The target is a hemerythrin domain-containing protein from Cyanobacteriota. Its binding site lies across helices, with nonpolar side chains flanked by charged ones, and our 92-residue minibinder meets it mainly with its first two helices.

Target sequence: MLAAEHRSIEQRIDALEAANHAVEAERRFRELYRILFLHHYGETLVFYPSMREYEQTAVYLETVEEEHSTTMVLLEQMRQLSPVDPTFQARLDELKELIMGHIEEEENEIFAAVRTCMDEQELRQLAQEFKSIQIKTAPKIEARIKDLNP

Starting binder: HELSEEGLSEEERRERIEDAIKPILRRIADRLEKGAARPEAVILSLKGILDVAKELGLDPEFAAKVSEAIKVLRKDPRNPRRAIRYINIAIA

Predicted complex (target, then binder):
């Protein structure tokens, strides 16, 4: 589930970079904003609390939580800018680098550590809670997106 | 059906998010009660939940109870009973 979401995030970053028109770029940015915030809430409320309970996974949390915080700051800064602004493009470059490193760490190290200490039943329960959090938070994120650039 | 509730009131949206958080809080309280949770890890998990609650504008009473659980657990990590009580109030 998380790997598929990571692929979707990567595709949306690439699509935003490729946008040639401000309207297209703005639409693609809103989709990226949505998926990143949903991902953030699912991990912060569901997976990270469980990872804190195991020494094998807790060691990763300071780094990944800092990366989430920085990601959210970048997204909010970008929301305040026109997509054609050079500052927006600079922030997008920073965001891409941060997210690709974050994904690589999760897929190459963290998921393996999780499998050493969490069984299939626990992982299924966390996946259900992750989905429920995303479904329930989505309307609040949609309301934020509809509050367009001031 | 998953996104059919986009027409919900702001209060209904908050309640649905709180309801989705309650199982997570219940698991934390259960682990504290059994002595299976480390107090420092619980403090960090509750802090994360509190931060999201503030960011999403959830019920101030819900956020206040989570905040009180953090405070009492920091003061006396070896006796989690007061923190558990605050968590249970937040769930109710």
């Amino acid at each position: 589930m998380l790997a598929a979401e990571h692929r979707s995030i990567e595709q949306r970053i690439d699509a935003l970079e490729a946008a040639n028109h401000a309207v297209e770029a703005e639409r693609r940015f809103r989709e990226l904003y949505r998926i990143l915030f949903l991902h953030h809430y699912g991990e912060t409320l569901v997976f990270y609390p469980s990872m804190r309970e195991y020494e094998q996974t807790a060691v990763y949390l300071e780094t990944v939580e800092e990366e989430h915080s920085t990601t959210m700051v970048l997204l909010e800064q970008m929301r305040q800018l026109s997509p054609v602004d050079p500052t927006f493009q600079a922030r997008l470059d920073e965001l891409k680098e941060l997210i690709m490193g974050h994904i690589e760490e999760e897929e190459n190290e963290i998921f393996a550590a999780v499998r050493t200490c969490m069984d299939e039943q626990e992982l299924r329960q966390l996946a259900q809670e992750f989905k429920s959090i995303q479904i329930k938070t989505a309307p609040k994120i949609e309301a934020r997106i509809k509050d367009l650039n001031p | 059906h998953e996104l059919s509730e986009e027409g919900l009131s702001e209060e209904e949206r908050r309640e649905r998010i709180e309801d989705a958080i309650k199982p997570i809080l219940r698991r934390i309280a259960d682990r504290l009660e059994k002595g299976a949770a480390r107090p420092e890890a619980v403090i960090l998990s509750l802090k994360g939940i509190l931060d999201v609650a503030k960011e999403l504008g959830l019920d101030p009473e819900f956020a206040a109870k989570v905040s009180e659980a953090i405070k009492v657990l920091r003061k006396d990590p070896r006796n989690p009973r007061r923190a558990i009580r605050y968590i249970n109030i937040a769930i109710a």

Every structure and effect on binding here is predicted by computer, with nothing measured at the bench. Mutations are always in the binder, and each mutant is compared with the reference, the best design so far.

We begin with R14K, I21V and A41D. Binder Arg14 sits near the target's like-charged Lys140, Ile21 packs against its Leu45, and Ala41 against its Arg52. The result is a large predicted loss. Asp41 still meets Arg52, but Lys14 only grazes Lys140, and Val21 hardly reaches Leu45 or Ile133. Looser nonpolar packing may contribute.

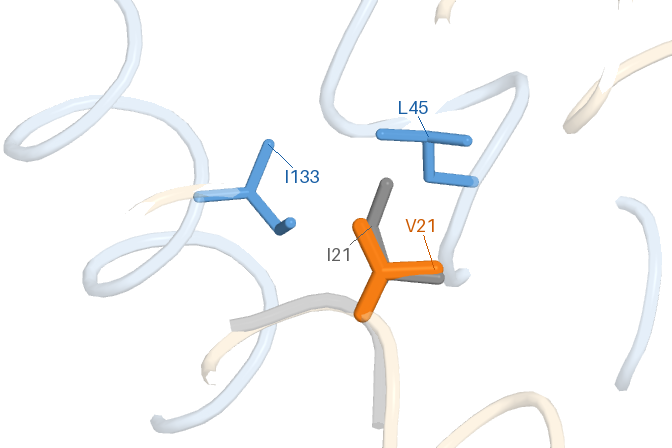
I21V beside target Leu45 and Ile133, with the old side chain gray, the new one orange and target residues blue. These views use one predicted model apiece and draw its polar contacts as dashes; the discussion ignores those that don't recur across predictions.

Next come A20P and E55R. Ala20 rests on target Ile133 and Lys136, while Glu55 hydrogen-bonds to target Tyr41 and forms a salt bridge with Arg144. This mutant scores far below the reference. Arg55 loses both bonds and puts positive charge beside Arg144, and binder Glu10 loses its bridge to target Lys140. Pro20 keeps its contacts, though proline may strain helix 1.

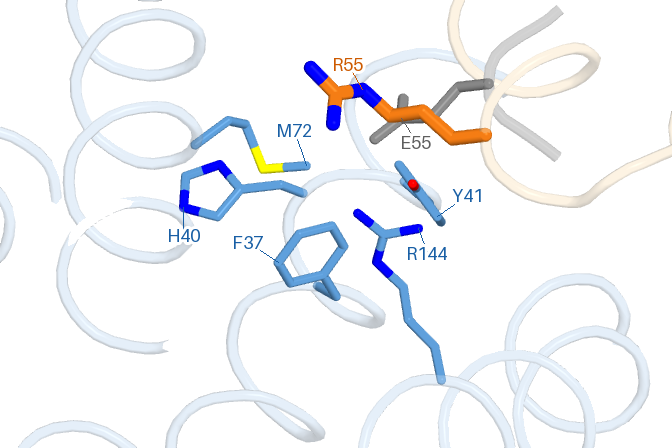
E55R with target Phe37, Tyr41 and Arg144.

Now take E2N, R13K and A37V. Glu2 has no steady partner, Arg13 lies on target Pro139, and Ala37, in a loop, brushes target Glu53. Together they give a predicted gain, and this becomes the reference. Asn2 stays free, Lys13 keeps Pro139, and Val37 now packs against Glu53. No single mutation can take the credit.

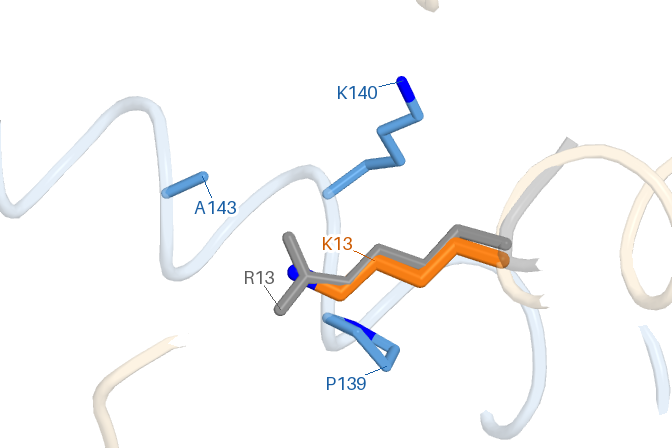
R13K with target Pro139, Lys140 and Ala143.

L44I and E55F both alter helix 2, where Leu44 leans on target Arg52 and Glu55 holds Tyr41 and Arg144. The pair is expected to hurt. Ile44 retains its contact, and Phe55 lies against target Phe37, Glu76 and Arg144. That packing probably cannot replace the glutamate's hydrogen bond and salt bridge.

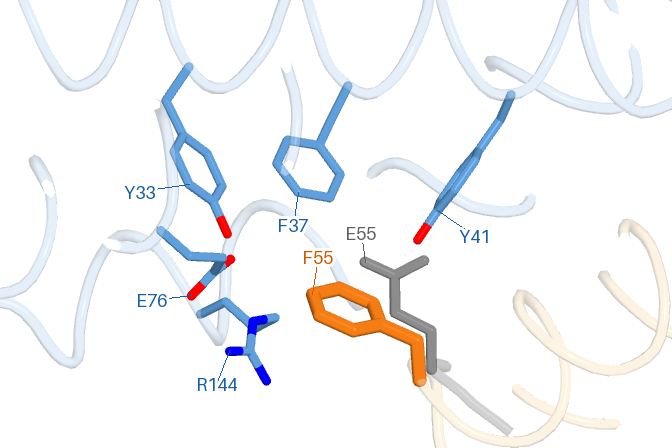
E55F with target Phe37, Tyr41, Glu76 and Arg144.

Consider H1Q, R31H and V37K. His1 makes no lasting contact, while Arg31 and Val37 both touch target Glu53, the arginine through a salt bridge. We get a predicted loss. His31 touches Glu53 without the bridge, and Lys37 and Gln1 find no stable partner. The weaker hold on Glu53 seems to outweigh added contacts, including a hydrogen bond from binder Arg38 to the target's Arg52 backbone.

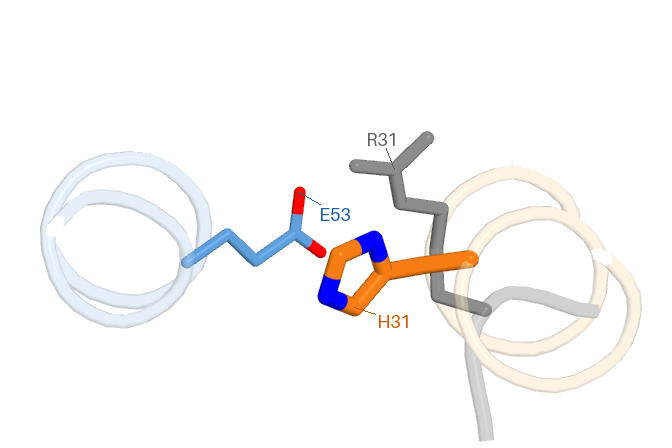
R31H beside target Glu53.

Then we have K13R and S45A. Lys13 sits on target Pro139, and Ser45 sits on target Pro49 while hydrogen-bonding to Arg52. These are expected to reduce affinity sharply. Both proline contacts survive, but alanine has no hydroxyl to offer Arg52. That missing bond is a plausible cause, although the return to Arg13 may share the blame.

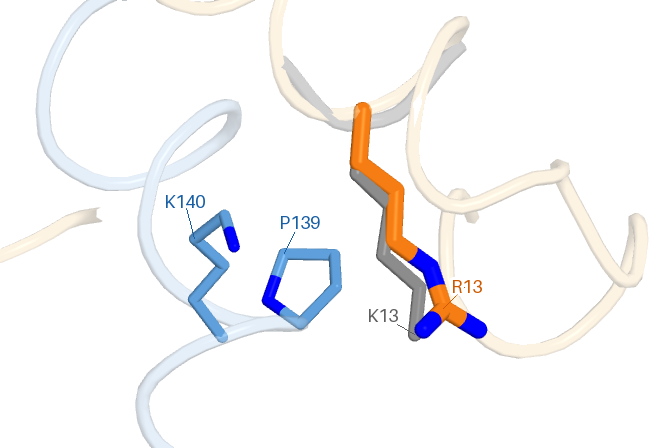
K13R with target Pro139 and Lys140.

In E6M with R31D, Glu6 has no regular target contact, and Arg31 is the salt-bridge partner of target Glu53. The mutant scores below the reference. Met6 remains unengaged, while Asp31 brings negative charge up to Glu53. As with histidine, removing the arginine's positive charge is the likely cost.

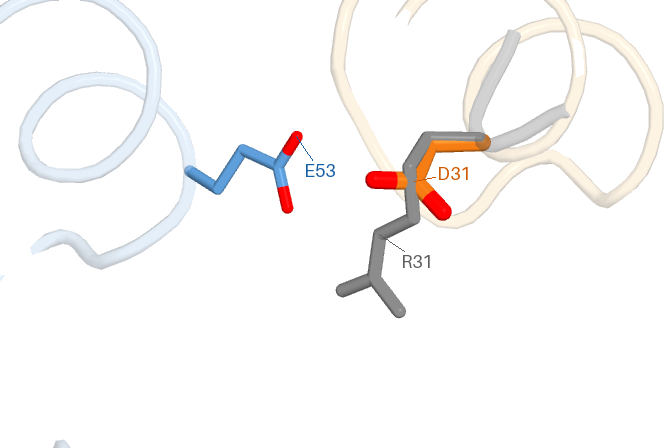
R31D beside target Glu53.

P23E and S45N replace a proline that skims target Glu129 and the serine that meets Pro49 and Arg52. The outcome is a predicted loss. Glu23 has no consistent partner, while Asn45 keeps the Arg52 hydrogen bond and adds one to the Pro49 backbone. The contacts don't explain this result.

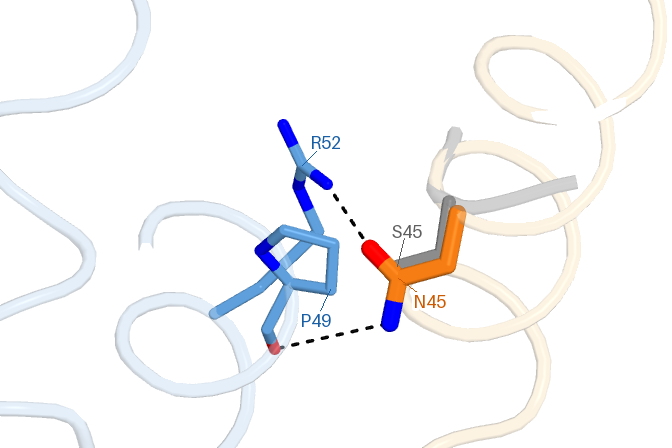
S45N with target Pro49 and Arg52.

We turn to H1Y, L44W and V52M. His1 is free, Leu44 touches target Arg52, and Val52 nestles against target Tyr41 and Leu45. This set is expected to hurt badly. Tyr1 stays free, Met52 keeps its partners, and Trp44 adds a hydrogen bond to target Glu65. But binder Ile21 loses its packing on Leu45, Ile24 on Ile133, and Glu55 on Tyr41, suggesting that the extra bulk pries the surfaces apart.

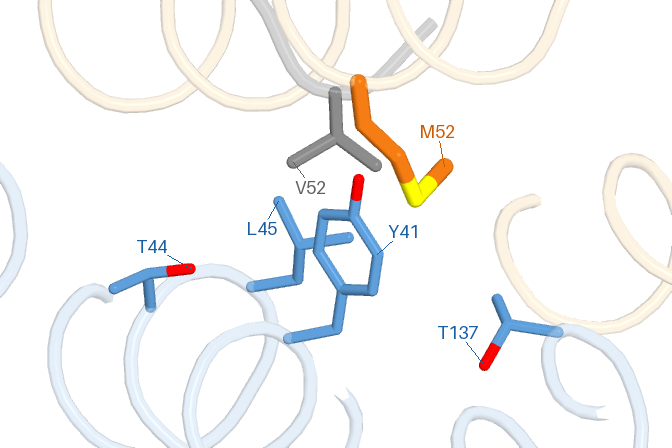
V52M with target Tyr41, Thr44, Leu45 and Thr137.

What about I17K, I21V and L44Y? Ile17 lies along target Lys136 and Thr137, Ile21 on Leu45, and Leu44 on Arg52. The predicted loss is large, and the binder cannot be placed with confidence. Lysine near Lys136, a shortened side chain near Leu45 or a bulky ring near Arg52 could each be responsible.

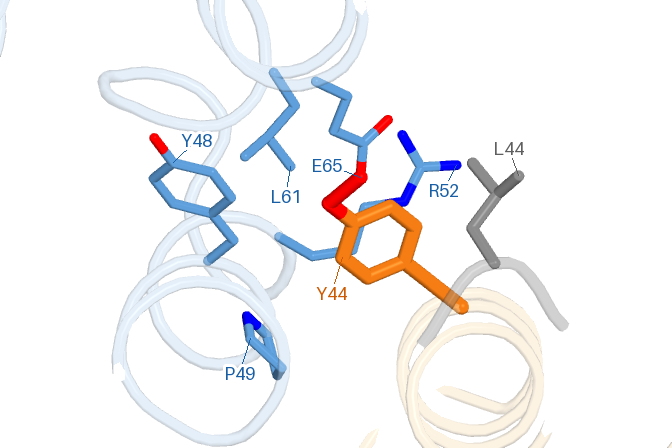
L44Y with target Pro49, Arg52 and Glu65.

V37A and K75A change the valine on target Glu53 and a helix 3 lysine with no steady target contact. The mutant scores about level with the reference, which stays. Ala37 only brushes Glu53, Ala75 remains free, and binder Arg38 bonds to the target's Arg52 backbone. So the valine's packing appears dispensable.

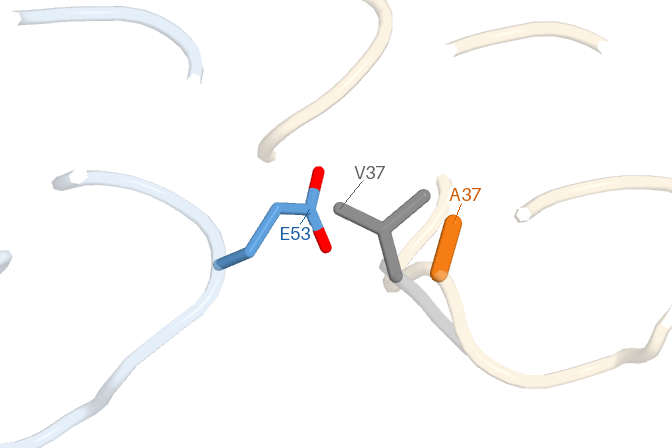
V37A beside target Glu53.

Next are R27E and L44R. Arg27 forms a salt bridge with target Glu129, and Leu44 rests against target Arg52. Affinity is expected to fall steeply, and no reliable binding arrangement emerges. In the reference's geometry, each new side chain would face its own charge, so repulsion is a reasonable guess.

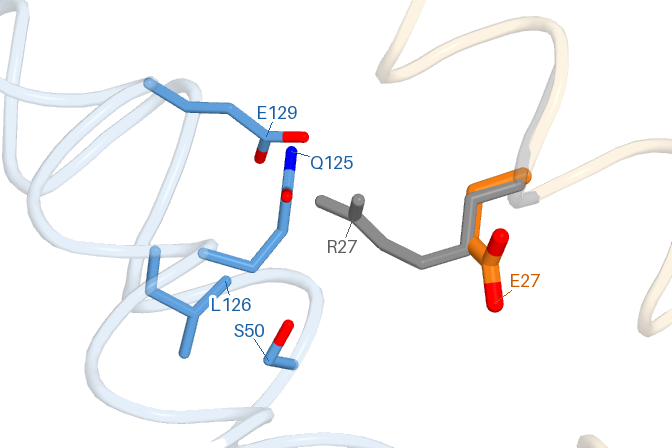
R27E overlaid on the reference's pose, with target Ser50, Gln125, Leu126 and Glu129.

A20H and I21L change neighbors in helix 1, with Ala20 against target Ile133 and Lys136, and Ile21 against Leu45. They score well below the reference, by a large margin. His20 hydrogen-bonds to target Ser132 but leaves Ile133, which Leu21 picks up. Meanwhile binder Glu10, Lys13 and Ile24 lose Lys140, Pro139 and Ile133 respectively. Perhaps the larger residue at 20 displaces the helix.

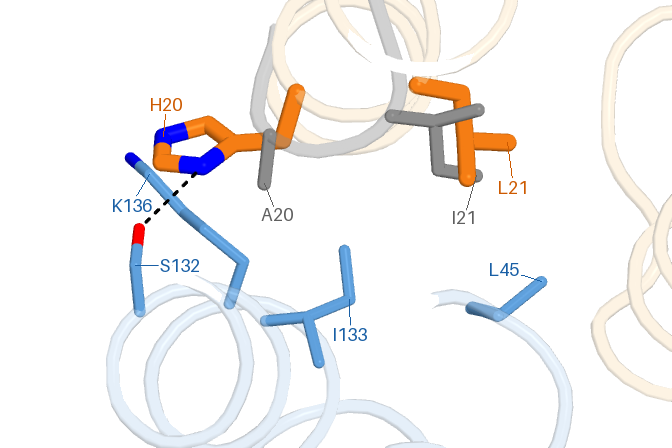
A20H and I21L with target Leu45, Ser132, Ile133 and Lys136.

Now K13R is paired with I49L. Lys13 contacts target Pro139, and Ile49 contacts target Leu45. This is expected to reduce affinity. Both contacts persist, and binder Glu5 even gains a salt bridge to target Lys146, so the contacts offer no explanation. Both mutants that restore Arg13 lose ground, hinting that lysine suits this spot better.

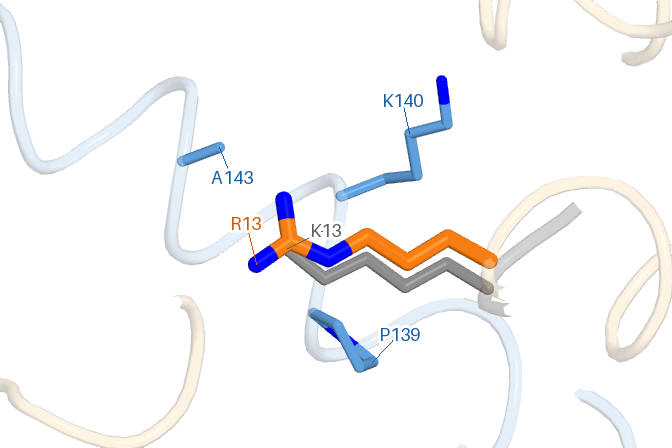
K13R with target Pro139, Lys140 and Ala143.

E10Y and R27L alter two helix 1 salt bridges, Glu10 to target Lys140 and Arg27 to target Glu129. We see a large predicted loss, and the model finds no placement it trusts. Neither replacement is charged, so these bridges may help position the helix, though we cannot separate their roles.

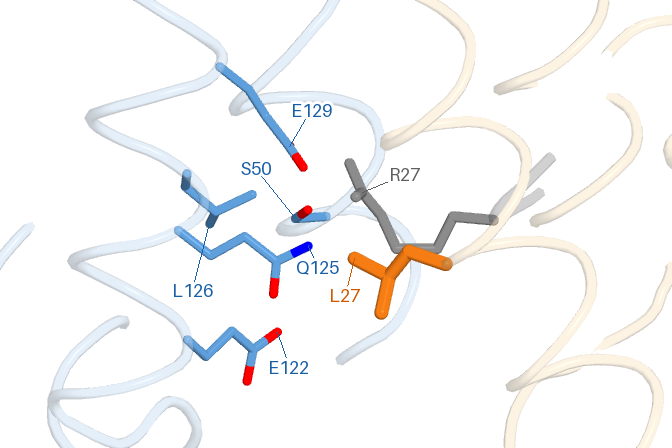
R27L with target Leu126 and Glu129.

Take A20Y, A41S and E55R. Ala20 touches target Ile133 and Lys136, Ala41 touches Arg52, and Glu55 bonds to Tyr41 and Arg144. The combination is expected to hurt greatly. Ser41 keeps Arg52, Tyr20 spreads onto target Ser132, and Arg55 again faces Arg144. The binder shifts, and its Glu10, Lys13 and Arg16 let go of Lys140, Pro139 and Lys136. Crowding and repulsion probably both contribute.

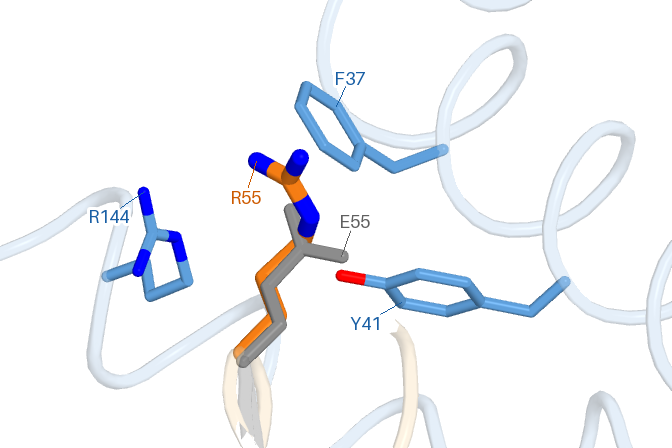
E55R with target Phe37, Tyr41 and Arg144.

I49T and G57D change the isoleucine on target Leu45 and a loop glycine that grazes target Lys140. They are expected to enhance affinity, and this mutant becomes the reference. Thr49 still packs on Leu45, and Asp57 still only grazes Lys140. Negative charge near that lysine might help, but no salt bridge appears, and the contacts leave the gain unexplained.

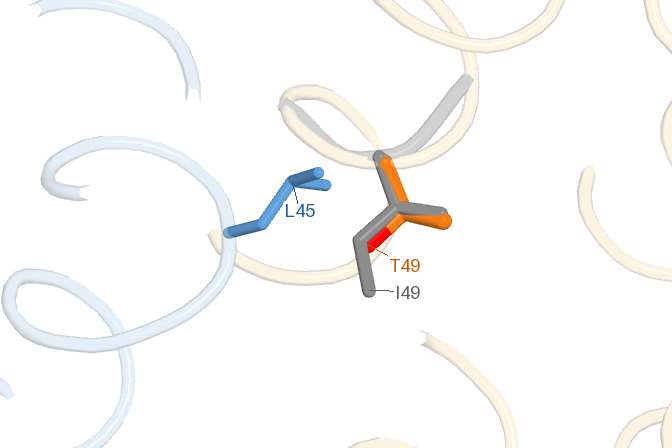
I49T beside target Leu45.

That mutant is the best overall, carrying E2N, R13K, A37V, I49T and G57D. It scores above the starting design, with a confidently predicted interface.

Final binder: HNLSEEGLSEEEKRERIEDAIKPILRRIADRLEKGAVRPEAVILSLKGTLDVAKELDLDPEFAAKVSEAIKVLRKDPRNPRRAIRYINIAIA

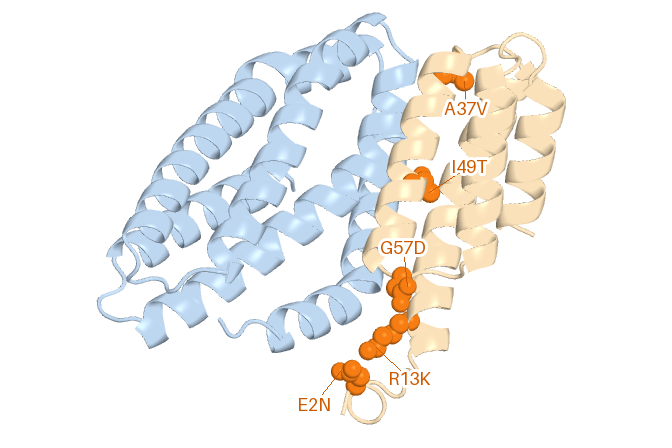
The final complex, with the target pale blue, the binder pale orange and side chains that differ from the start as orange spheres.

So what does this target want? Bearing in mind that the mutations came in groups, the predictions favor modestly sized side chains over its Tyr41, Leu45, Ile133 and Thr137. The binder supplies Ile17, Ile21, Ile24, Val52 and Leu56, with threonine accepted at 49. Around that center, they favor complementary charges: binder Glu10 for target Lys140, Arg27 for Glu129, Arg31 for Glu53, and Glu55 for Arg144, with its hydrogen bond to Tyr41. They also lean toward binder Ser45 and Leu44 beside target Arg52, and Lys13 on Pro139.

They disfavor removing or reversing those charges, shortening binder Ile21, putting proline or a large ring at 20, and adding bulk at 44 or 52. An extra hydrogen bond or salt bridge is no promise of a predicted gain, especially when the existing packing gives way.